# Mutational series of a minibinder against Immunity protein 50

The target is Immunity protein 50 of a polymorphic toxin system from Actinomycetota.

Target sequence: MPKLEIASDEAWLDCLGVSPKAEDISGDEYVRELRIPVTDAEQVQITWDVTEDSVRVCHHRDGRIVFDLFREMATLLTVAKTGLGAELIIESGSNGWSGRARIQVSPAVSIEDTLLRS

Starting binder sequence: GKPGKSQTLNVQYDEDDDNIVYVKQYDDNKGELLLEKEMTLEELDELQQDLFDLFFEEASEEQKPHLRMERKYFYDPANNDASITVKFSYN

A model of the two together, with the target as the first chain:
């Protein structure tokens, strides 16, 4: 039974200076939320649900969502330091399809998202 | 075999309304503009899904393993400028 693997709380803190917390609205500890400040006006919000194997990434600007990426059947959510800052990788896959998204959060927000038939 | 196919959406956000985008859709094989239209983000999502479904329906069984959608989102905070490029292809 595939399970969504998430980077450790220590990895998030080491790479981004922030830690995940339970999403306030759900009250369900299986739904976690990470908010990454990028500038005074920008934030990247990552929400994941380990019971549904889902990941959502939202880029907020001036309190509005300007980009929203949702992936079901996620298998991996990781974070790593890069030479320019930090990046996140989301891998997903189901019968016949695979996907990979790369999210750079500094120096500017960049999202590259590829969906393949496999 | 059947020739490959590629189309690209170039998407530019409206300067004042983050819910509005200007979309140019290209046939990459012929270098032709197929559509140029102002739409909402919701309409863009529908277009992307429709194009992906169309590429899947059109691809042969031998081409389906090569079907891909590649989407790049960039936001430039210095110029308050955001864009999306979406490419649909199989070979």
């Amino acid at each position: 039974m595939p399970k969504l693997e998430i980077a450790s709380d220590e990895a998030w803190l080491d790479c981004l200076g922030v830690s995940p917390k339970a999403e306030d609205i759900s009250g369900d500890e299986y739904v976690r939320e990470l908010r990454i400040p990028v500038t005074d006006a920008e934030q990247v919000q990552i929400t994941w649900d380990v019971t549904e194997d889902s990941v959502r990434v939202c880029h907020h600007r001036d309190g509005r969502i300007v980009f929203d990426l949702f992936r079901e059947m996620a298998t991996l959510l990781t974070v790593a330091k890069t030479g320019l800052g930090a990046e996140l990788i989301i891998e997903s896959g189901s019968n016949g399809w695979s996907g990979r998204a790369r999210i750079q959060v500094s120096p500017a927000v960049s999202i590259e998202d590829t969906l393949l038939r496999s | 075999g059947k020739p490959g196919k590629s189309q690209t959406l170039n998407v530019q956000y409206d300067e004042d309304d983050d819910n509005i985008v200007y979309v140019k859709q290209y046939d990459d094989n012929k270098g032709e503009l197929l559509l140029e239209k102002e739409m909402t983000l919701e309409e863009l999502d529908e277009l992307q899904q429709d194009l992906f479904d169309l590429f899947f329906e059109e691809a042969s069984e031998e081409q389906k393993p090569h079907l891909r959608m590649e989407r790049k989102y960039f936001y430039d905070p210095a110029n308050n400028d955001a864009s999306i490029t979406v490419k649909f292809s199989y070979n």

Nothing here has been assayed, and all structures and effects on binding are computed predictions.

## Step 1. K64W and Y73N

With K64W and Y73N, predicted binding weakens sharply. In the starting design, which serves as the first baseline, Y73 on strand 4 hydrogen-bonds to target H59 and nestles against target F67, V109 and I111. Loop residue K64 only grazes target R117. The variant cannot be placed reliably on the target. Loss of the aromatic ring is the likelier cause, although neither mutation is tested alone.

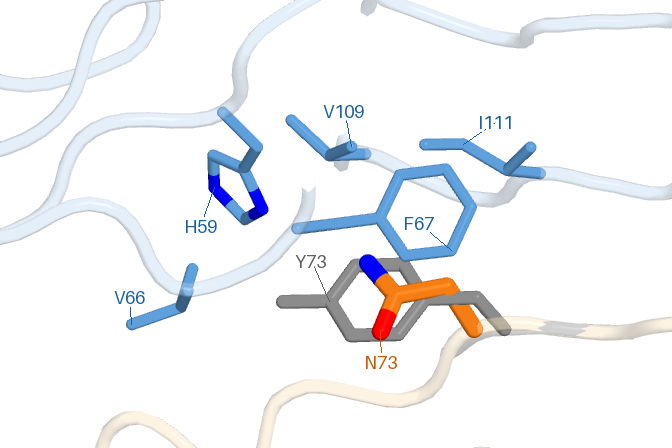
Y73N beside target H59, V66, F67, V109 and I111, with the old side chain in gray, the new one in orange and target residues in blue. Throughout, dashed lines are the polar contacts of just the one model drawn; the text follows the consensus of the predictions, so the two can differ.

## Step 2. L67Y and E70P

The binder with L67Y and E70P is a far weaker predicted hit than the baseline. Loop residue L67 originally shares a backbone hydrogen bond with target R117, and E70 on strand 4 rests against target T114. No dependable binding geometry emerges for the variant. Proline lacks an amide hydrogen and may distort the strand, but L67Y could also contribute.

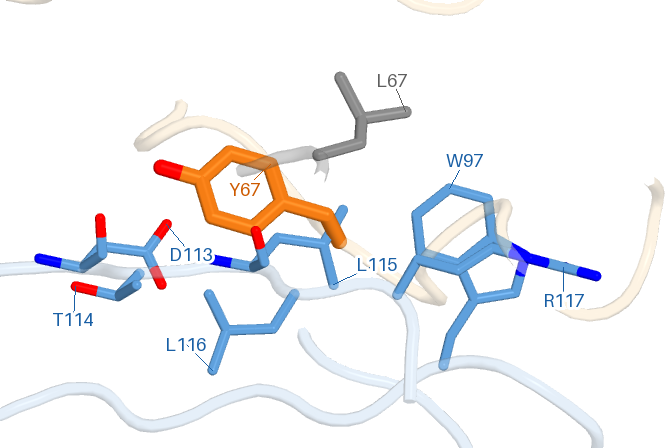
L67Y, overlaid on the earlier design's pose, with target W97 and D113 through R117.

## Step 3. R71S

The R71S variant looks like a better binder than the baseline in the prediction, and replaces it. On strand 4, binder R71 forms a salt bridge with target D113 and touches target F67, but lies close to the target's own R71. Serine gives up both side-chain contacts while keeping the backbone bond to D113, and binder K72 gains a salt bridge to target E112. Relief of charge repulsion plausibly outweighs the losses.

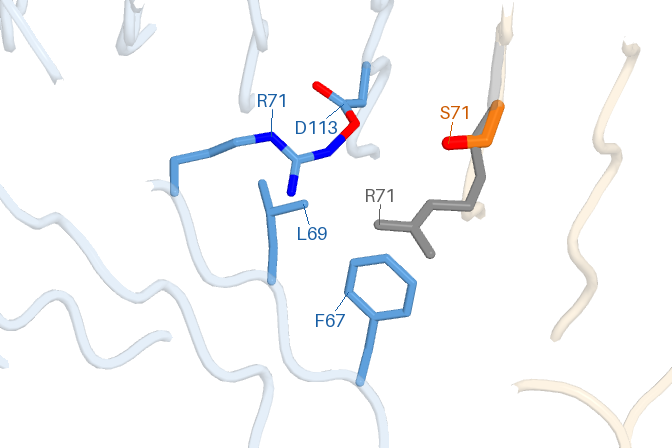
R71S with target F67, L69, R71 and D113.

## Step 4. I84L

The I84L variant is predicted to be a stronger binder than the baseline and is carried forward. I84 on strand 5 sits against target F67, whereas leucine only brushes it. Binder Y13 also loses its hydrogen bond to the backbone of target V66. These contacts do not explain the gain.

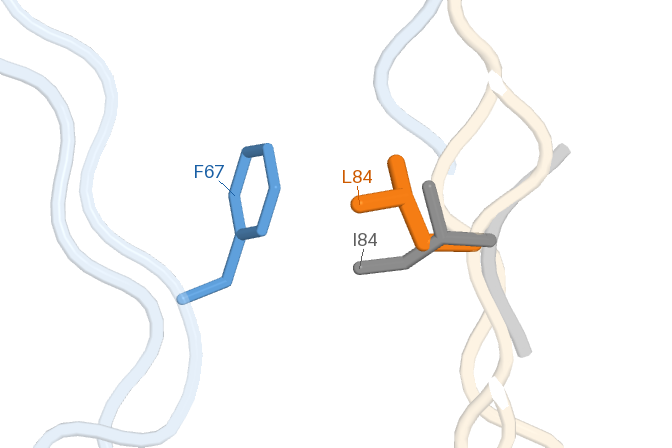
I84L beside target F67.

## Step 5. Y75W

When Y75W is applied, binding is expected to weaken greatly. Y75 on strand 4 lies against target E42, H59 and R61 and pairs with the backbone of target V109. Tryptophan keeps most of this arrangement, exchanging the packing at E42 for a hydrogen bond. The larger ring may fit poorly, though the contacts give no clear reason for so large a loss.

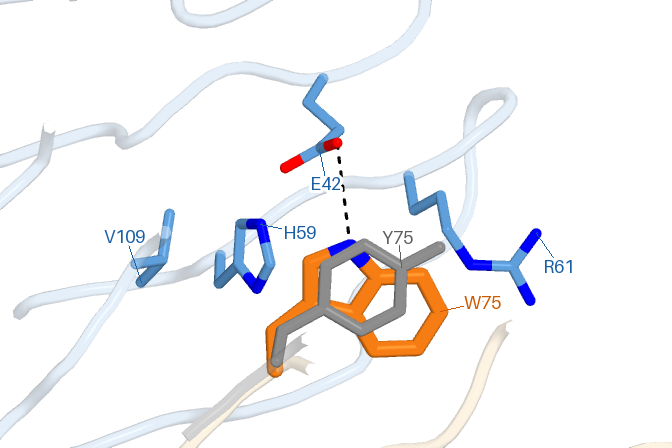
Y75W among target E42, H59, R61 and V109.

## Step 6. F74Y and L84F

With F74Y and L84F, modelled binding weakens. F74 on strand 4 contacts target A108 and S110, while tyrosine retains only A108. On strand 5, F84 meets target F67 more fully than leucine does, but the salt bridge from binder K72 to target E112 disappears. The decline cannot be assigned to either mutation alone.

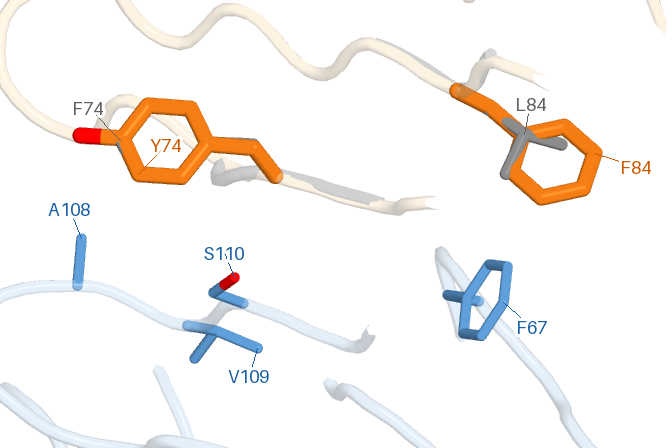
F74Y and L84F with target F67, A108, V109 and S110.

## Step 7. R68F and M69S

The binder with R68F and M69S is a weaker computed hit than the baseline. Both strand 4 positions keep their contacts, 68 against target L116 and 69 bonded to the backbone of target L115. Neighbouring binder E70, however, loses contact with target T114. The pair may subtly alter how the strand sits.

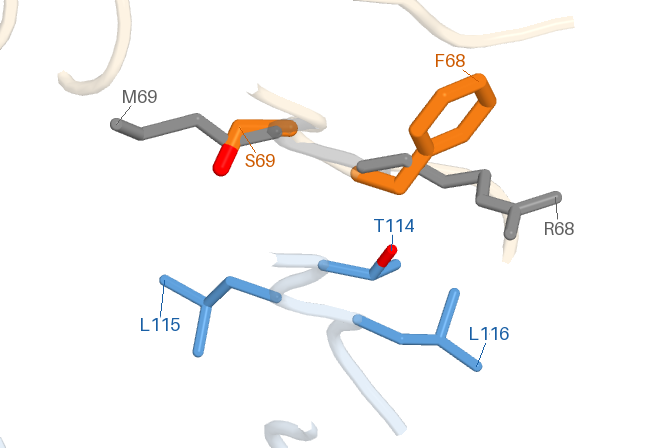
R68F and M69S opposite target T114, L115 and L116.

## Step 8. A82Y

In the model, the A82Y variant looks like a much worse binder than the baseline. A82 on strand 5 scarcely reaches target R61, whereas tyrosine hydrogen-bonds to it and leans on target V66. The added contacts bring no net benefit, which suggests that a bulky side chain is hard to accommodate here.

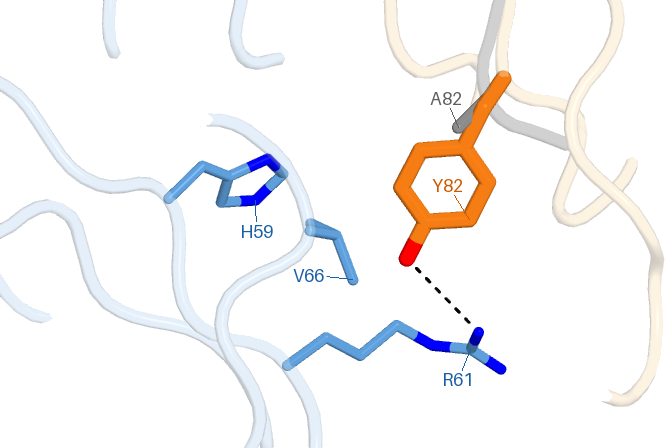
A82Y with target H59, R61 and V66.

## Step 9. Y13L and N80D

The variant carrying Y13L and N80D is predicted to be a far weaker binder than the baseline. Y13 on strand 1 lightly touches target V66 and F67, while leucine makes no lasting contact. On strand 5, D80 turns a marginal contact with target R61 into a salt bridge, but binder Y73 no longer packs against target H59. The new charge pair apparently fails to offset the lost aromatic contacts, though the two mutations' effects are not separated.

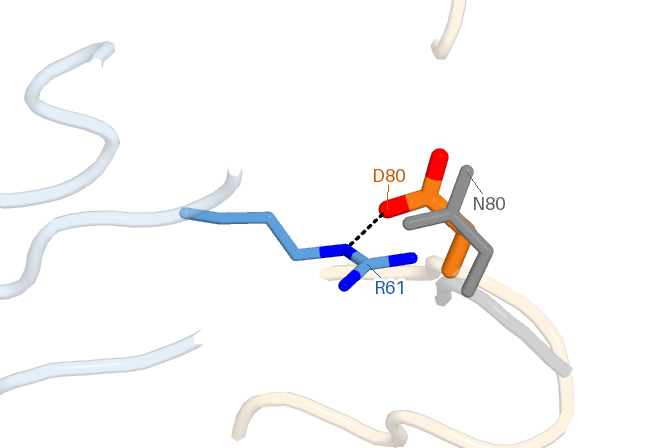
N80D beside target R61.

## Step 10. Y13I and A82E

When Y13I and A82E are applied, binding is expected to weaken. The faint contacts of Y13 with target V66 and F67, and of A82 with target R61, both vanish. Glutamate forms no stable salt bridge with that arginine. Either the missing ring or the larger, charged residue at 82 could be responsible.

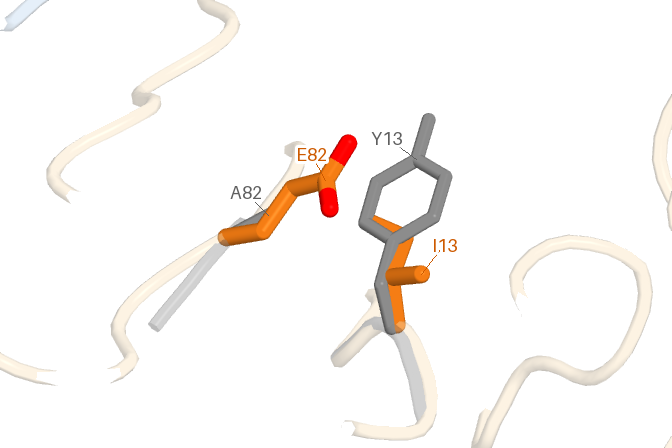
Y13I and A82E, with the old binder overlaid on the new pose.

## Step 11. R68T and A82Y

With R68T and A82Y, computed binding weakens. Threonine retains only glancing contact with target L115 and L116, where arginine rests against L116. Y82 now hydrogen-bonds to target E42 and the V109 backbone and presses on target H59 and V109, while binder K72 loses its salt bridge to target E112. Extra contacts from tyrosine at 82 again accompany a poorer result.

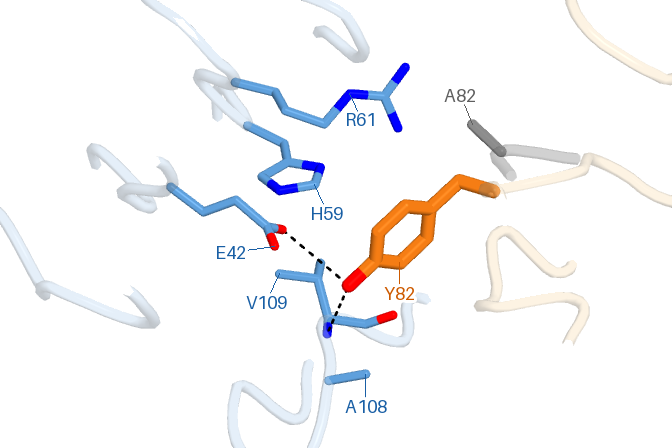
A82Y with target E42, H59, R61, A108 and V109.

## Step 12. E70D

The binder with E70D is predicted to be comparable to the baseline, which is retained. The shorter acid on strand 4 hydrogen-bonds to target T114 instead of lying against it, apparently an even exchange.

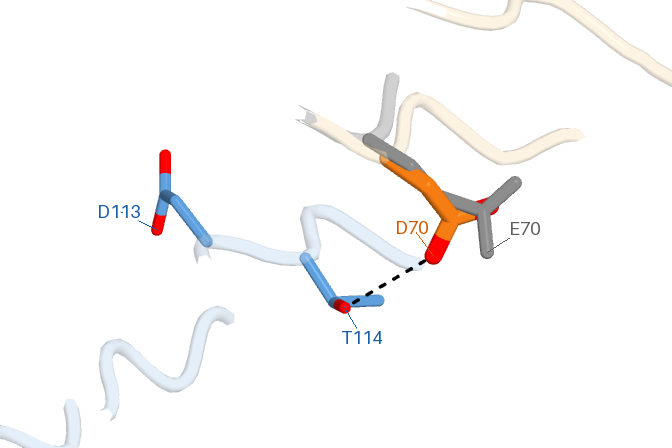
E70D opposite target D113 and T114.

## Step 13. S71K

The S71K variant looks like a worse binder than the baseline in the prediction. Lysine preserves the backbone bond to target D113 but returns a positive charge to the vicinity of target R71. Binder M69 gains packing against target L115, while binder K72 loses its salt bridge to target E112. Both lysine and arginine fare worse than serine, supporting repulsion as the explanation.

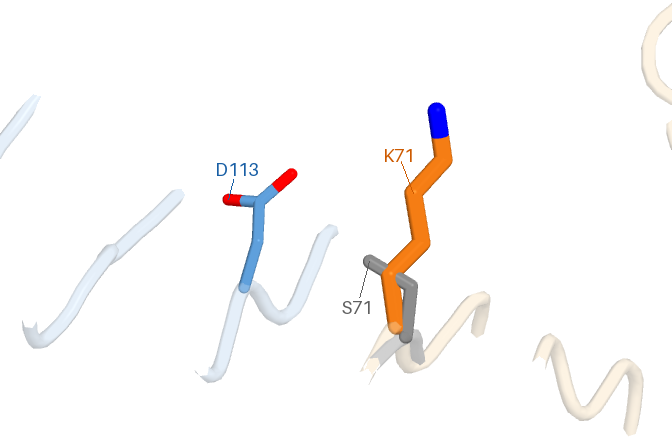
S71K beside target D113.

## Step 14. L41K and H66T

The variant carrying L41K and H66T is predicted to be a far stronger binder and becomes the baseline. L41 on helix 1 has no persistent target contact, but lysine reaches the backbone of target I65 and V66, whose carbonyls can accept hydrogen bonds from its amino group. Binder Y13 and Y73 also settle against target V66, and the backbone of binder D14 bonds to target R61. Loop position 66 makes no stable contact before or after. L41K is thus the likelier contributor, although no variant isolates it.

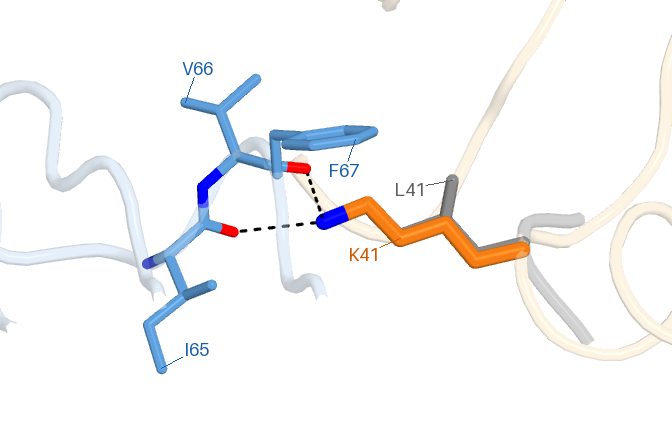
L41K with target I65, V66 and F67.

## Step 15. R68Y

When R68Y is applied, binding is expected to persist essentially unchanged, and R68 stays. Tyrosine lies against target L116 much as arginine does. This tolerance of a ring hints that M69S is the costlier mutation in step 7, although both the ring and the baseline differ.

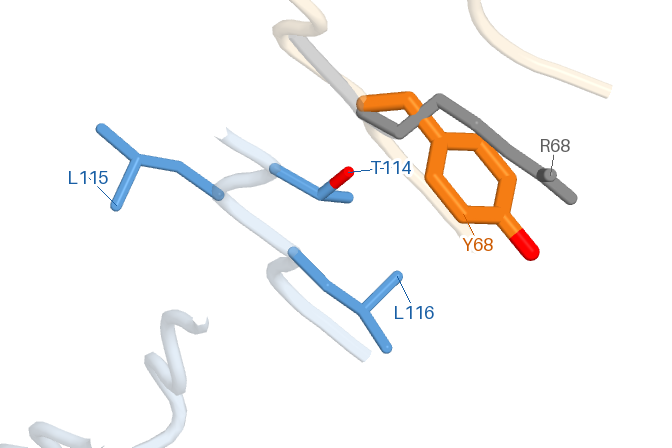
R68Y opposite target T114, L115 and L116.

## Step 16. E15P and A78E

With E15P and A78E, predicted binding holds steady, and neither is adopted. Position 15 skims target R61 before and after, and position 78 remains without a regular partner. Both lie in loops. The backbone bond from binder D14 to target R61 is lost at little apparent cost.

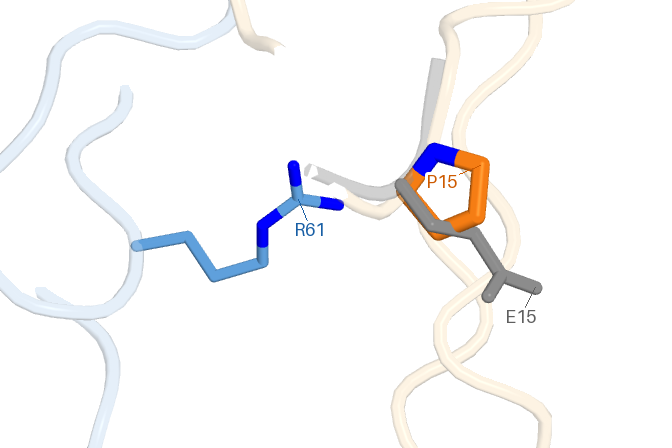
E15P beside target R61.

## Step 17. A82I

The binder with A82I is a far weaker modelled hit than the baseline. Alanine only grazes target R61 and V66, whereas isoleucine presses against V66. Binder Y13, D14 and D18 lose their respective contacts with target V66, R61 and R64. The branched side chain may crowd its neighbours away, consistent with the poorer showing of every variant that enlarges position 82.

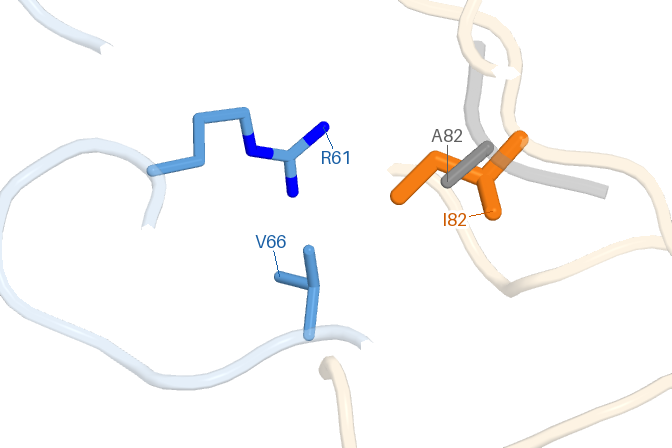
A82I with target R61 and V66.

## Step 18. F74R

In the model, the F74R variant looks like neither a better nor a worse binder than the baseline, so F74 remains. Arginine gives up the ring's contacts with target A108 and S110 and just reaches target V109. That packing therefore seems dispensable.

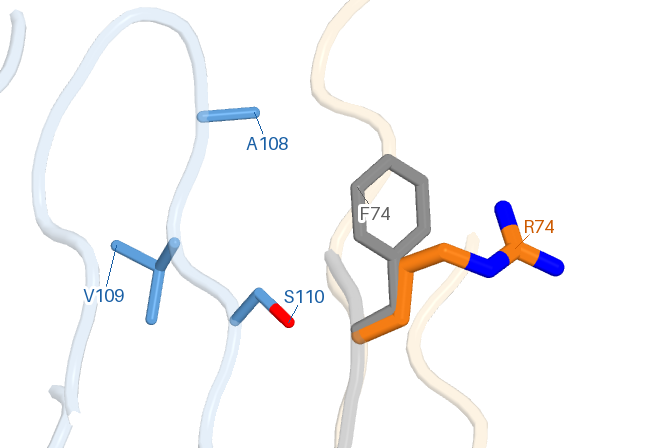
F74R with target A108, V109 and S110.

## Step 19. P65W

The P65W variant is about the same as the baseline in predicted binding and is not kept. Loop residue P65 hardly meets target R117, while tryptophan rests against it. Binder F56 and L67 lose their packing and backbone bond, respectively, with that arginine, so the gain and losses may cancel.

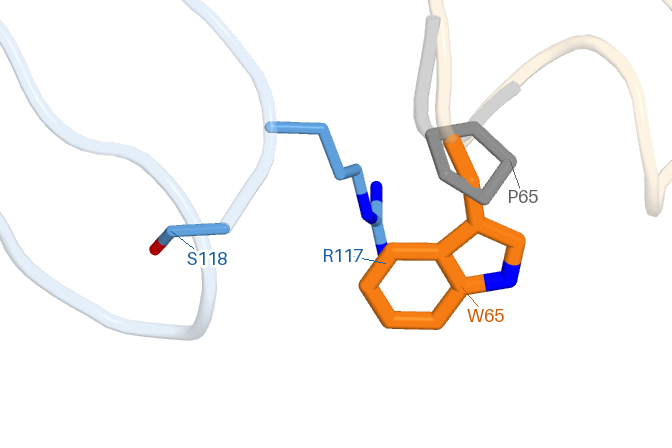
P65W beside target R117 and S118.

## Best design and target preferences

The best design is the step 14 variant, which carries L41K, H66T, R71S and I84L. It is predicted to bind far better than the starting design, with a confidently modelled interface.

Final binder sequence: GKPGKSQTLNVQYDEDDDNIVYVKQYDDNKGELLLEKEMTKEELDELQQDLFDLFFEEASEEQKPTLRMESKYFYDPANNDASLTVKFSYN

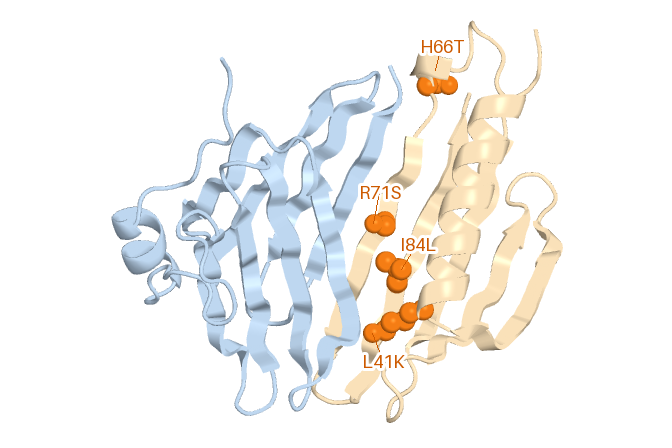
The final complex, with the target in pale blue, the binder in pale orange and side chains that differ from the start as orange spheres.

The predictions favor a binder that pairs with the target backbone from V109 to R117, here through binder positions 67, 69, 71, 73 and 75. Tyrosine suits position 73, where it combines a hydrogen bond to target H59 with hydrophobic contact to target V66, F67, V109 and I111. It also suits position 75, against target E42, H59 and R61. A small, neutral residue is favored at 71, next to a lysine at 72 that pairs with target E112. Around target I65 to F67, the preferred combination is lysine at binder position 41, tyrosine at 13, alanine at 82 and leucine at 84. Binder positions 65, 68 and 74 allow some variation, and 70 accepts either acid.

The predictions disfavor a positive charge at binder position 71, tryptophan at 75 and added bulk at 82, even when that bulk makes new contacts. Paired mutations also argue, less directly, against proline in the pairing strand, serine at 69 and removal of the ring at 13 or 73.